A nanobody against a DUF3618 domain-containing protein

The surface covered by this nanobody lay on a DUF3618 domain-containing protein from Actinomycetes, where two helical stretches and nearby loops presented charged side chains beside a small nonpolar patch. All structures and effects on binding described here were computed, and none was tested by experiment.

Target sequence: MRSLGQGPVTGGEEDPRVTELRTAVSRLRRELAALRADFPDRATAEEELAALAAMTCEGVPEIPRLRGSLLVLAGAIGSMSALSGALRAVRAAVDLFGAPARRGQESRPRPDHSSDANSPRS

Starting nanobody: QLQLVESGGGLVQAGGSMRLSCAASGTISGYVMGWHRQAPGKQRELVAKILLFTGKYDDSVKGRFTISRDNTKNTVYLQMNSLKVEDTAVYYCAAHYYYNSGYLYWGQGTQVTVSS

Folding the sequences together gives this model.
Amino acid sequence: MRSLGQGPVTGGEEDPRVTELRTAVSRLRRELAALRADFPDRATAEEELAALAAMTCEGVPEIPRLRGSLLVLAGAIGSMSALSGALRAVRAAVDLFGAPARRGQESRPRPDHSSDANSPRS
Amino acid sequence: QLQLVESGGGLVQAGGSMRLSCAASGTISGYVMGWHRQAPGKQRELVAKILLFTGKYDDSVKGRFTISRDNTKNTVYLQMNSLKVEDTAVYYCAAHYYYNSGYLYWGQGTQVTVSS
């Protein structure tokens, strides 16, 4: 159920980078929970994933906080091959918030109006 | 300037499957990539879009179509299963920056024809 009773949505759709991060974090949390292996840094990994999940509910997260959490998370579970795909997904999602390529300031920003139906979000 | 070239279209029987590809001339990192379609006499409509891993779909194709992307190959895919005659259309690949909801780049399209 997507409509969580949040307050009014001011501009329609959520930032798609936040959507991708939430999805990747949820996947890794689920895969970590399913992993039966006991290891010393499990609690650290769970805490950092909870922190990342919380950041996705607070608007656009601050890049240094995201990178700090990713570093701790990678240290806690980076050697666990069973989680490598899900960790890679979180890393890719965090990278969306990083500085764009040097060409990130292309000179053609566009209004946010879409010709796609503006469907229910307008 | 990003150029998009679709391939993989053709004729398929209802119930069948087909995969479309969209090759981009440069990096697609940072773009929302999408597939749109236009049936004869109809307006072009969004089919699916994806920024990284999470596909968003028109209701008419949910559960049957899957969008994916491979940033290392600068390629976007649309896997179409359980095809229906109503899916017959020209399919277009499109791209826009994540912060801009207007599509900036369009391919020339590939025809998908679903026969009963």

Numbering runs sequentially along each chain, not by an antibody scheme. All mutations were in the nanobody, and each mutant was made from the best design so far, called the parent.

For the Leu104 to Gly mutant, predicted affinity held about steady. This CDR3 leucine had only grazed target Arg108, and glycine made no lasting contact, so there was probably little to lose. The pose shifted, and the parent was kept.

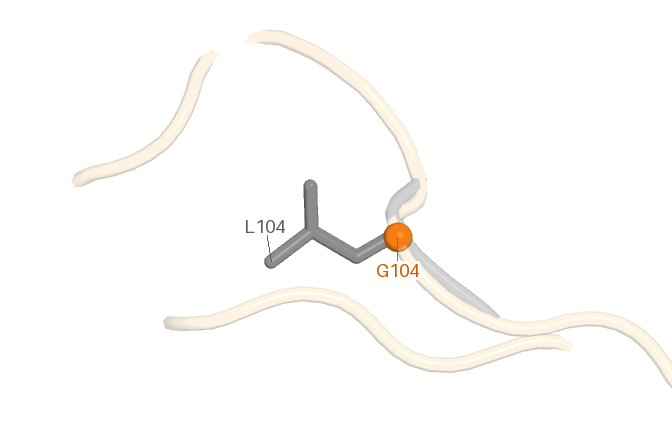
Leu104 to Gly, with the old side chain gray and the new residue orange; target residues, blue in close-ups, are too distant to appear. The close-ups each come from a single predicted structure, whose polar contacts are dashed; only those that persist from model to model count as bonds in the text.

With Leu52 to Trp and Asn100 to Trp introduced, predicted affinity fell sharply, and both were discarded. Leu52 in CDR2 had rested against target Glu20, Ala92, Ala93 and Leu96, its backbone hydrogen-bonded to Glu20, whereas Asn100 merely brushed the target. The mutant could not be placed reliably, perhaps because an indole was too large for the leucine's site.

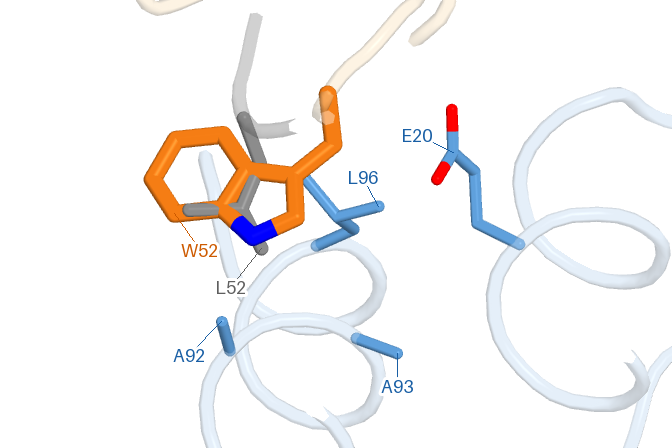
Leu52 to Trp beside target Glu20, Ala92, Ala93 and Leu96.

The combination of Tyr31 to Lys, Leu52 to Tyr, Thr54 to Gln and Tyr103 to Lys hurt modelled binding badly and was dropped. No credible pose emerged. The two original tyrosines had made little or no contact, so suspicion fell on replacing Leu52 and Thr54, the latter a hydrogen-bonding partner of target Glu20 and Thr23.

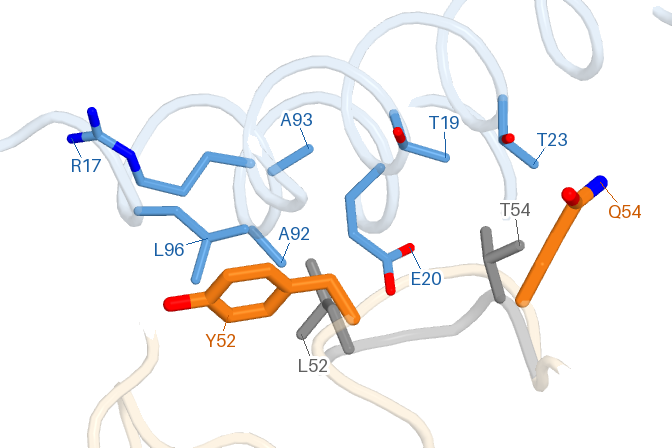
Leu52 to Tyr and Thr54 to Gln near target Glu20, Thr23 and Leu96.

When Leu51 to Trp, Phe53 to Met, Thr54 to Asn and Gly102 to Leu were combined, computed binding worsened greatly, and the parent stayed. Leu51 had lain against target Pro16, Arg17, Glu20 and Leu96, and Phe53 against target Ala89 and Ala92. Reshaping three contacting CDR2 residues plausibly spoiled the fit, though the model was too uncertain to show how.

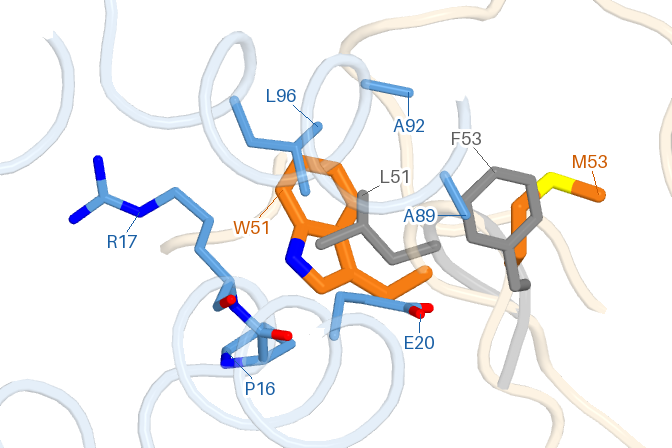
Leu51 to Trp and Phe53 to Met near target Pro16, Arg17, Ala89 and Ala92.

For the mutant bearing Ser29 to Asp, Leu51 to Met, His96 to Arg and Tyr99 to Lys, predicted affinity improved, and it became the parent. Arg96 formed a salt bridge with target Glu13, where the shorter histidine had lacked a partner. Flexible Met51 retained packing against target Pro16, Arg17 and Leu96, though not Glu20, and a shifted pose brought binder Val32 onto Pro16. Lys99 gave up the tyrosine's contact with target Pro109, while Asp29 remained unengaged. The salt bridge was an attractive explanation, but no mutant isolated it.

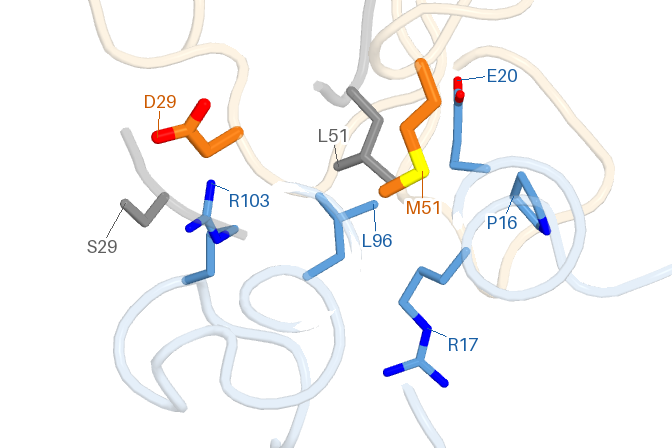
Leu51 to Met and Ser29 to Asp with target Pro16, Arg17, Leu96 and Arg103.

With Met51 to Glu and Tyr98 to Arg introduced, expected affinity fell steeply, and neither was kept. Tyr98 had packed against target Asp15 and Arg17 and hydrogen-bonded to the latter. No dependable pose resulted; likely costs were a carboxylate beside nonpolar target residues and a positive charge beside Arg17.

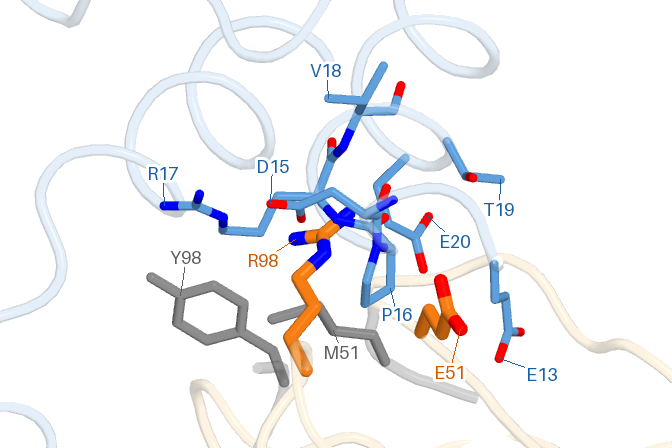
Tyr98 to Arg and Met51 to Glu near target Asp15, Pro16, Arg17 and Glu20.

The Ser101 to His change was roughly neutral for predicted binding and was not retained. Although the pose moved, neither side chain engaged the target persistently.

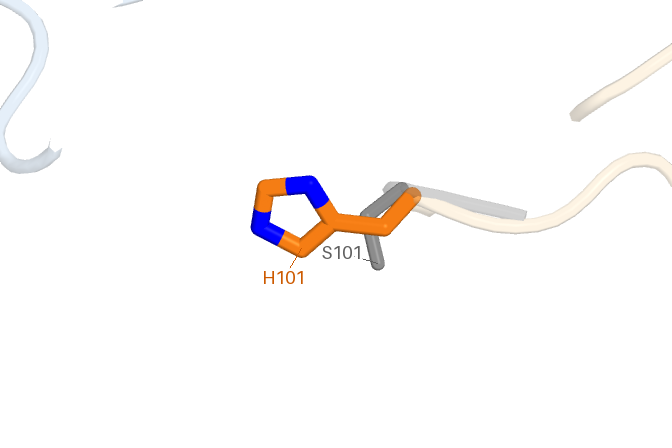
Ser101 to His, with no target residue near enough to draw.

When Tyr97 was changed to Asn, modelled binding held, leaving the parent in place. Neither residue made a stable contact. The pose adjusted and the backbones of binder Lys99 and target Val9 formed a hydrogen bond, without evident benefit.

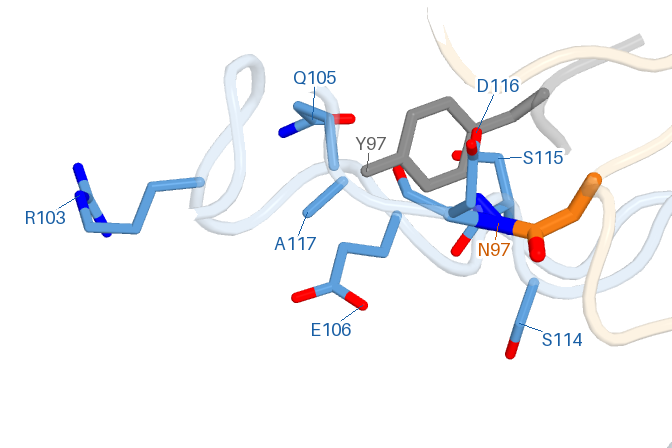
Tyr97 to Asn with target Arg103, Gln105 and Glu106.

For the Met51 to Trp and Leu52 to Trp mutant, predicted affinity declined severely, and the pair was rejected. The original side chains had shared target Leu96 and together spanned both helical stretches. Two adjacent indoles may have overcrowded that space, but there was no trustworthy pose to inspect.

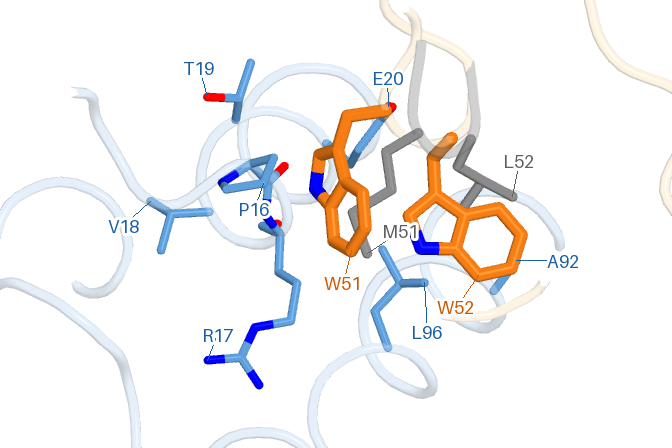
Met51 to Trp and Leu52 to Trp near target Pro16, Glu20, Ala92 and Leu96.

With Thr27 to Asp, Tyr31 to Arg, Arg96 to Tyr and Tyr97 to Gln introduced, computed affinity fell far below that of the parent, which was kept. The mutant found no convincing placement. Tyrosine could not reproduce the salt bridge from Arg96 to target Glu13, and Arg31 might have repelled target Arg103, which Thr27 and Tyr31 had lightly touched.

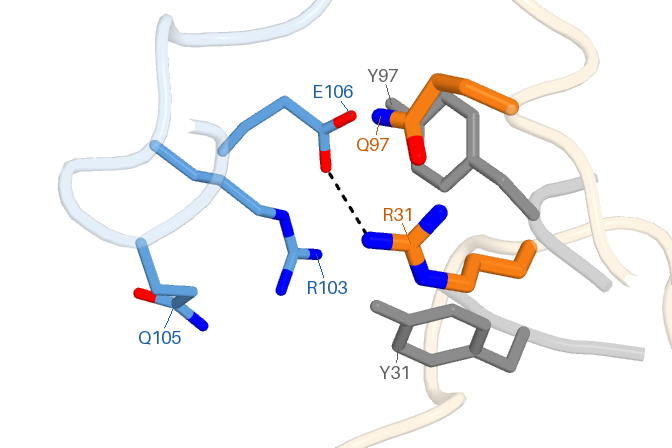
Tyr97 to Gln and Tyr31 to Arg with target Arg103, Gln105 and Glu106.

The set of Thr27 to Tyr, Ile28 to Gln, Met51 to Phe and Phe53 to Leu hurt predicted binding and was set aside. Phe51 reached target Glu20 but lost Leu96, while Leu53 kept the backbone hydrogen bond to Glu20 and added target Ala24. The two CDR1 positions made scant contact before or after. In the altered pose, binder Val32 left target Pro16 and binder Lys49 lost its salt bridge to target Glu13, losses that may have outweighed the new packing.

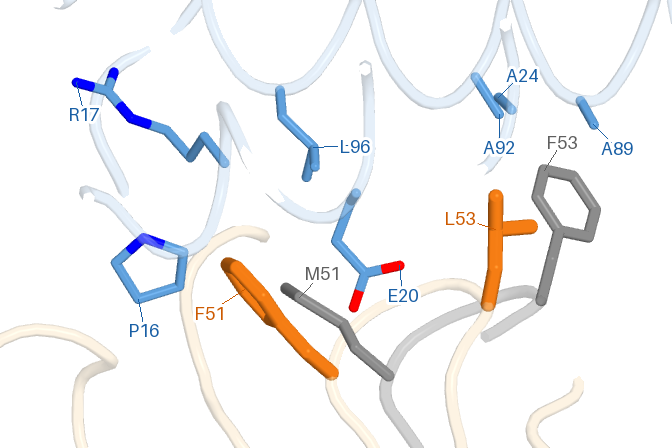
Met51 to Phe and Phe53 to Leu near target Pro16, Glu20, Ala24 and Ala89.

When Leu52 alone was changed to His, predicted binding worsened drastically, and leucine was retained. This single mutation left the complex without a well-defined pose. A flat, polar imidazole presumably could not replace a branched hydrocarbon against target Ala92, Ala93 and Leu96.

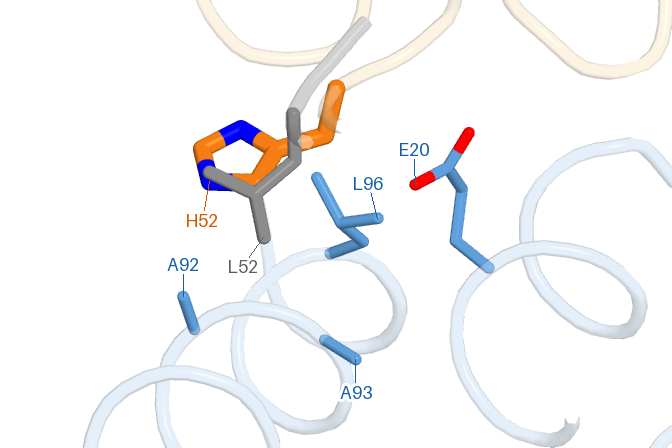
Leu52 to His beside target Glu20, Ala92, Ala93 and Leu96.

For the Gly102 to Glu and Leu104 to Phe mutant, modelled affinity improved, and both mutations were carried forward. Neither position held a steady contact before or after, so direct interactions did not explain the gain. It may have arisen from a shift in pose that let binder Tyr31 pack against and hydrogen-bond to target Glu106.

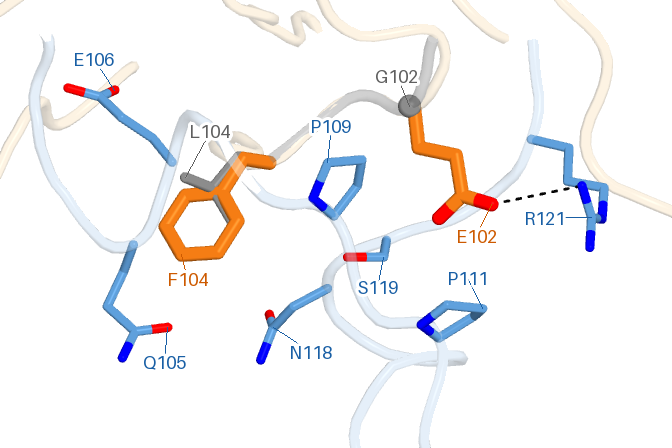
Leu104 to Phe and Gly102 to Glu with target Gln105, Glu106 and Pro109.

With Asn100 to Asp introduced, predicted affinity rose, and this mutant became the parent. The asparagine had hydrogen-bonded to the backbone of target Glu106 and leaned on Ser107. Aspartate, similar in size but charged, instead formed a salt bridge with target Arg102, apparently offsetting its closeness to the negative Glu106. The pose also moved, bringing binder Leu2 and Thr27 to target Arg103, and binder Asp29 to target Pro100.

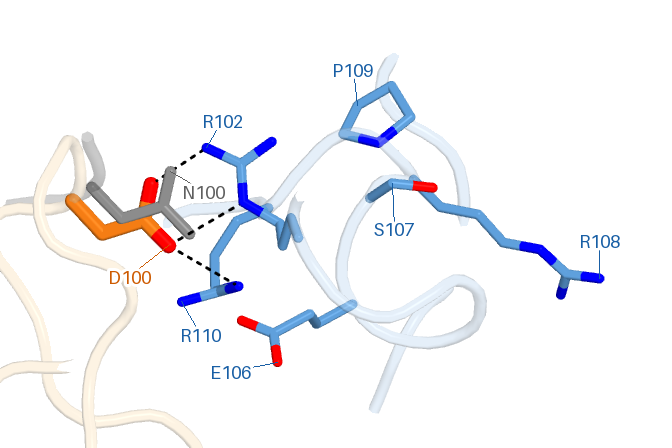
Asn100 to Asp near target Arg102, Glu106 and Ser107.

Together, Thr27 to Glu, Lys49 to Asn, Met51 to Tyr and Tyr98 to Trp hurt computed binding and were not adopted. The aromatic replacements touched more target residues, but Asn49 lost the salt bridge to target Glu13, Trp98 the hydrogen bond to target Arg17, and Glu27 the backbone hydrogen bond to target Arg103. Binder Leu2 and Tyr31 also lost contacts with Arg103. Broader packing seemingly did not repay these losses.

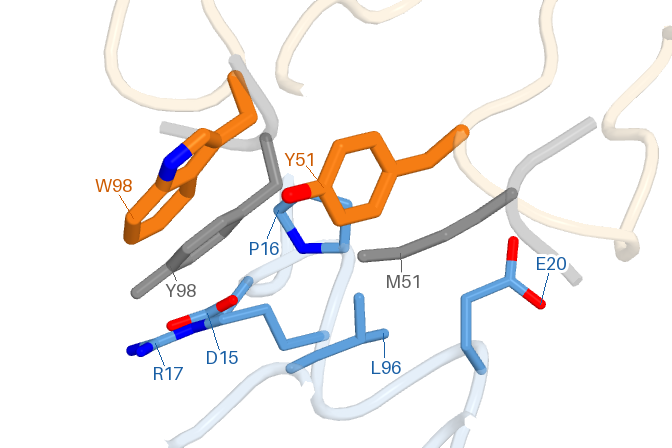
Met51 to Tyr and Tyr98 to Trp near target Asp15, Pro16, Arg17 and Glu20.

When Thr54 to Trp was paired with Lys99 to Asp, predicted binding worsened greatly, and the parent stood. No reliable pose was obtained. Lys99 had only skimmed target Arg102, so the likelier cause was a bulky ring displacing the small threonine that hydrogen-bonded to target Glu20 and Thr23.

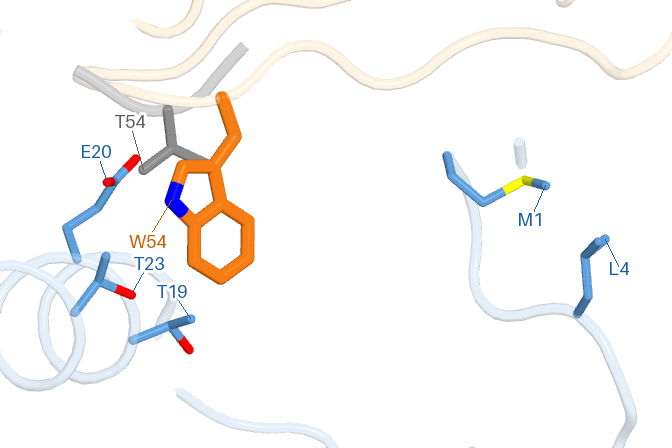
Thr54 to Trp near target Thr19, Glu20 and Thr23.

The best design overall was the one completed by Asn100 to Asp, which also carried Asp29, Met51, Arg96, Lys99, Glu102 and Phe104. It was predicted to bind far better than the starting nanobody, although confidence in its interface was only moderate.

Final nanobody: QLQLVESGGGLVQAGGSMRLSCAASGTIDGYVMGWHRQAPGKQRELVAKIMLFTGKYDDSVKGRFTISRDNTKNTVYLQMNSLKVEDTAVYYCAARYYKDSEYFYWGQGTQVTVSS

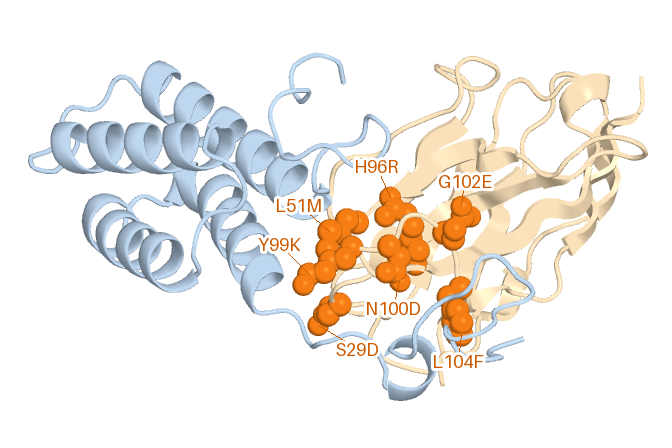
The final complex, with the target pale blue, the nanobody pale orange and side chains differing from the start as orange spheres.

Against this target, the predictions favored a closely fitted CDR2. Leu52 covered target Ala92, Ala93 and Leu96, flanked by nonpolar Met51 and Phe53, while small, polar Thr54 and the backbone of residues 52 to 54 hydrogen-bonded to target Glu20. Around this core they favored complementary charges, with Lys49 and Arg96 facing target Glu13 and Asp100 facing target Arg102. Tyrosines supplied both packing and hydrogen bonds, Tyr98 at target Arg17 and Tyr31 at target Arg103 and Glu106.

The clearest change to avoid was replacing Leu52 with an aromatic or polar ring. The predictions also disfavored mutants with an aromatic or acidic residue at position 51, a larger residue at 54, or a lost salt bridge to target Glu13, although these changes were seen only alongside other mutations.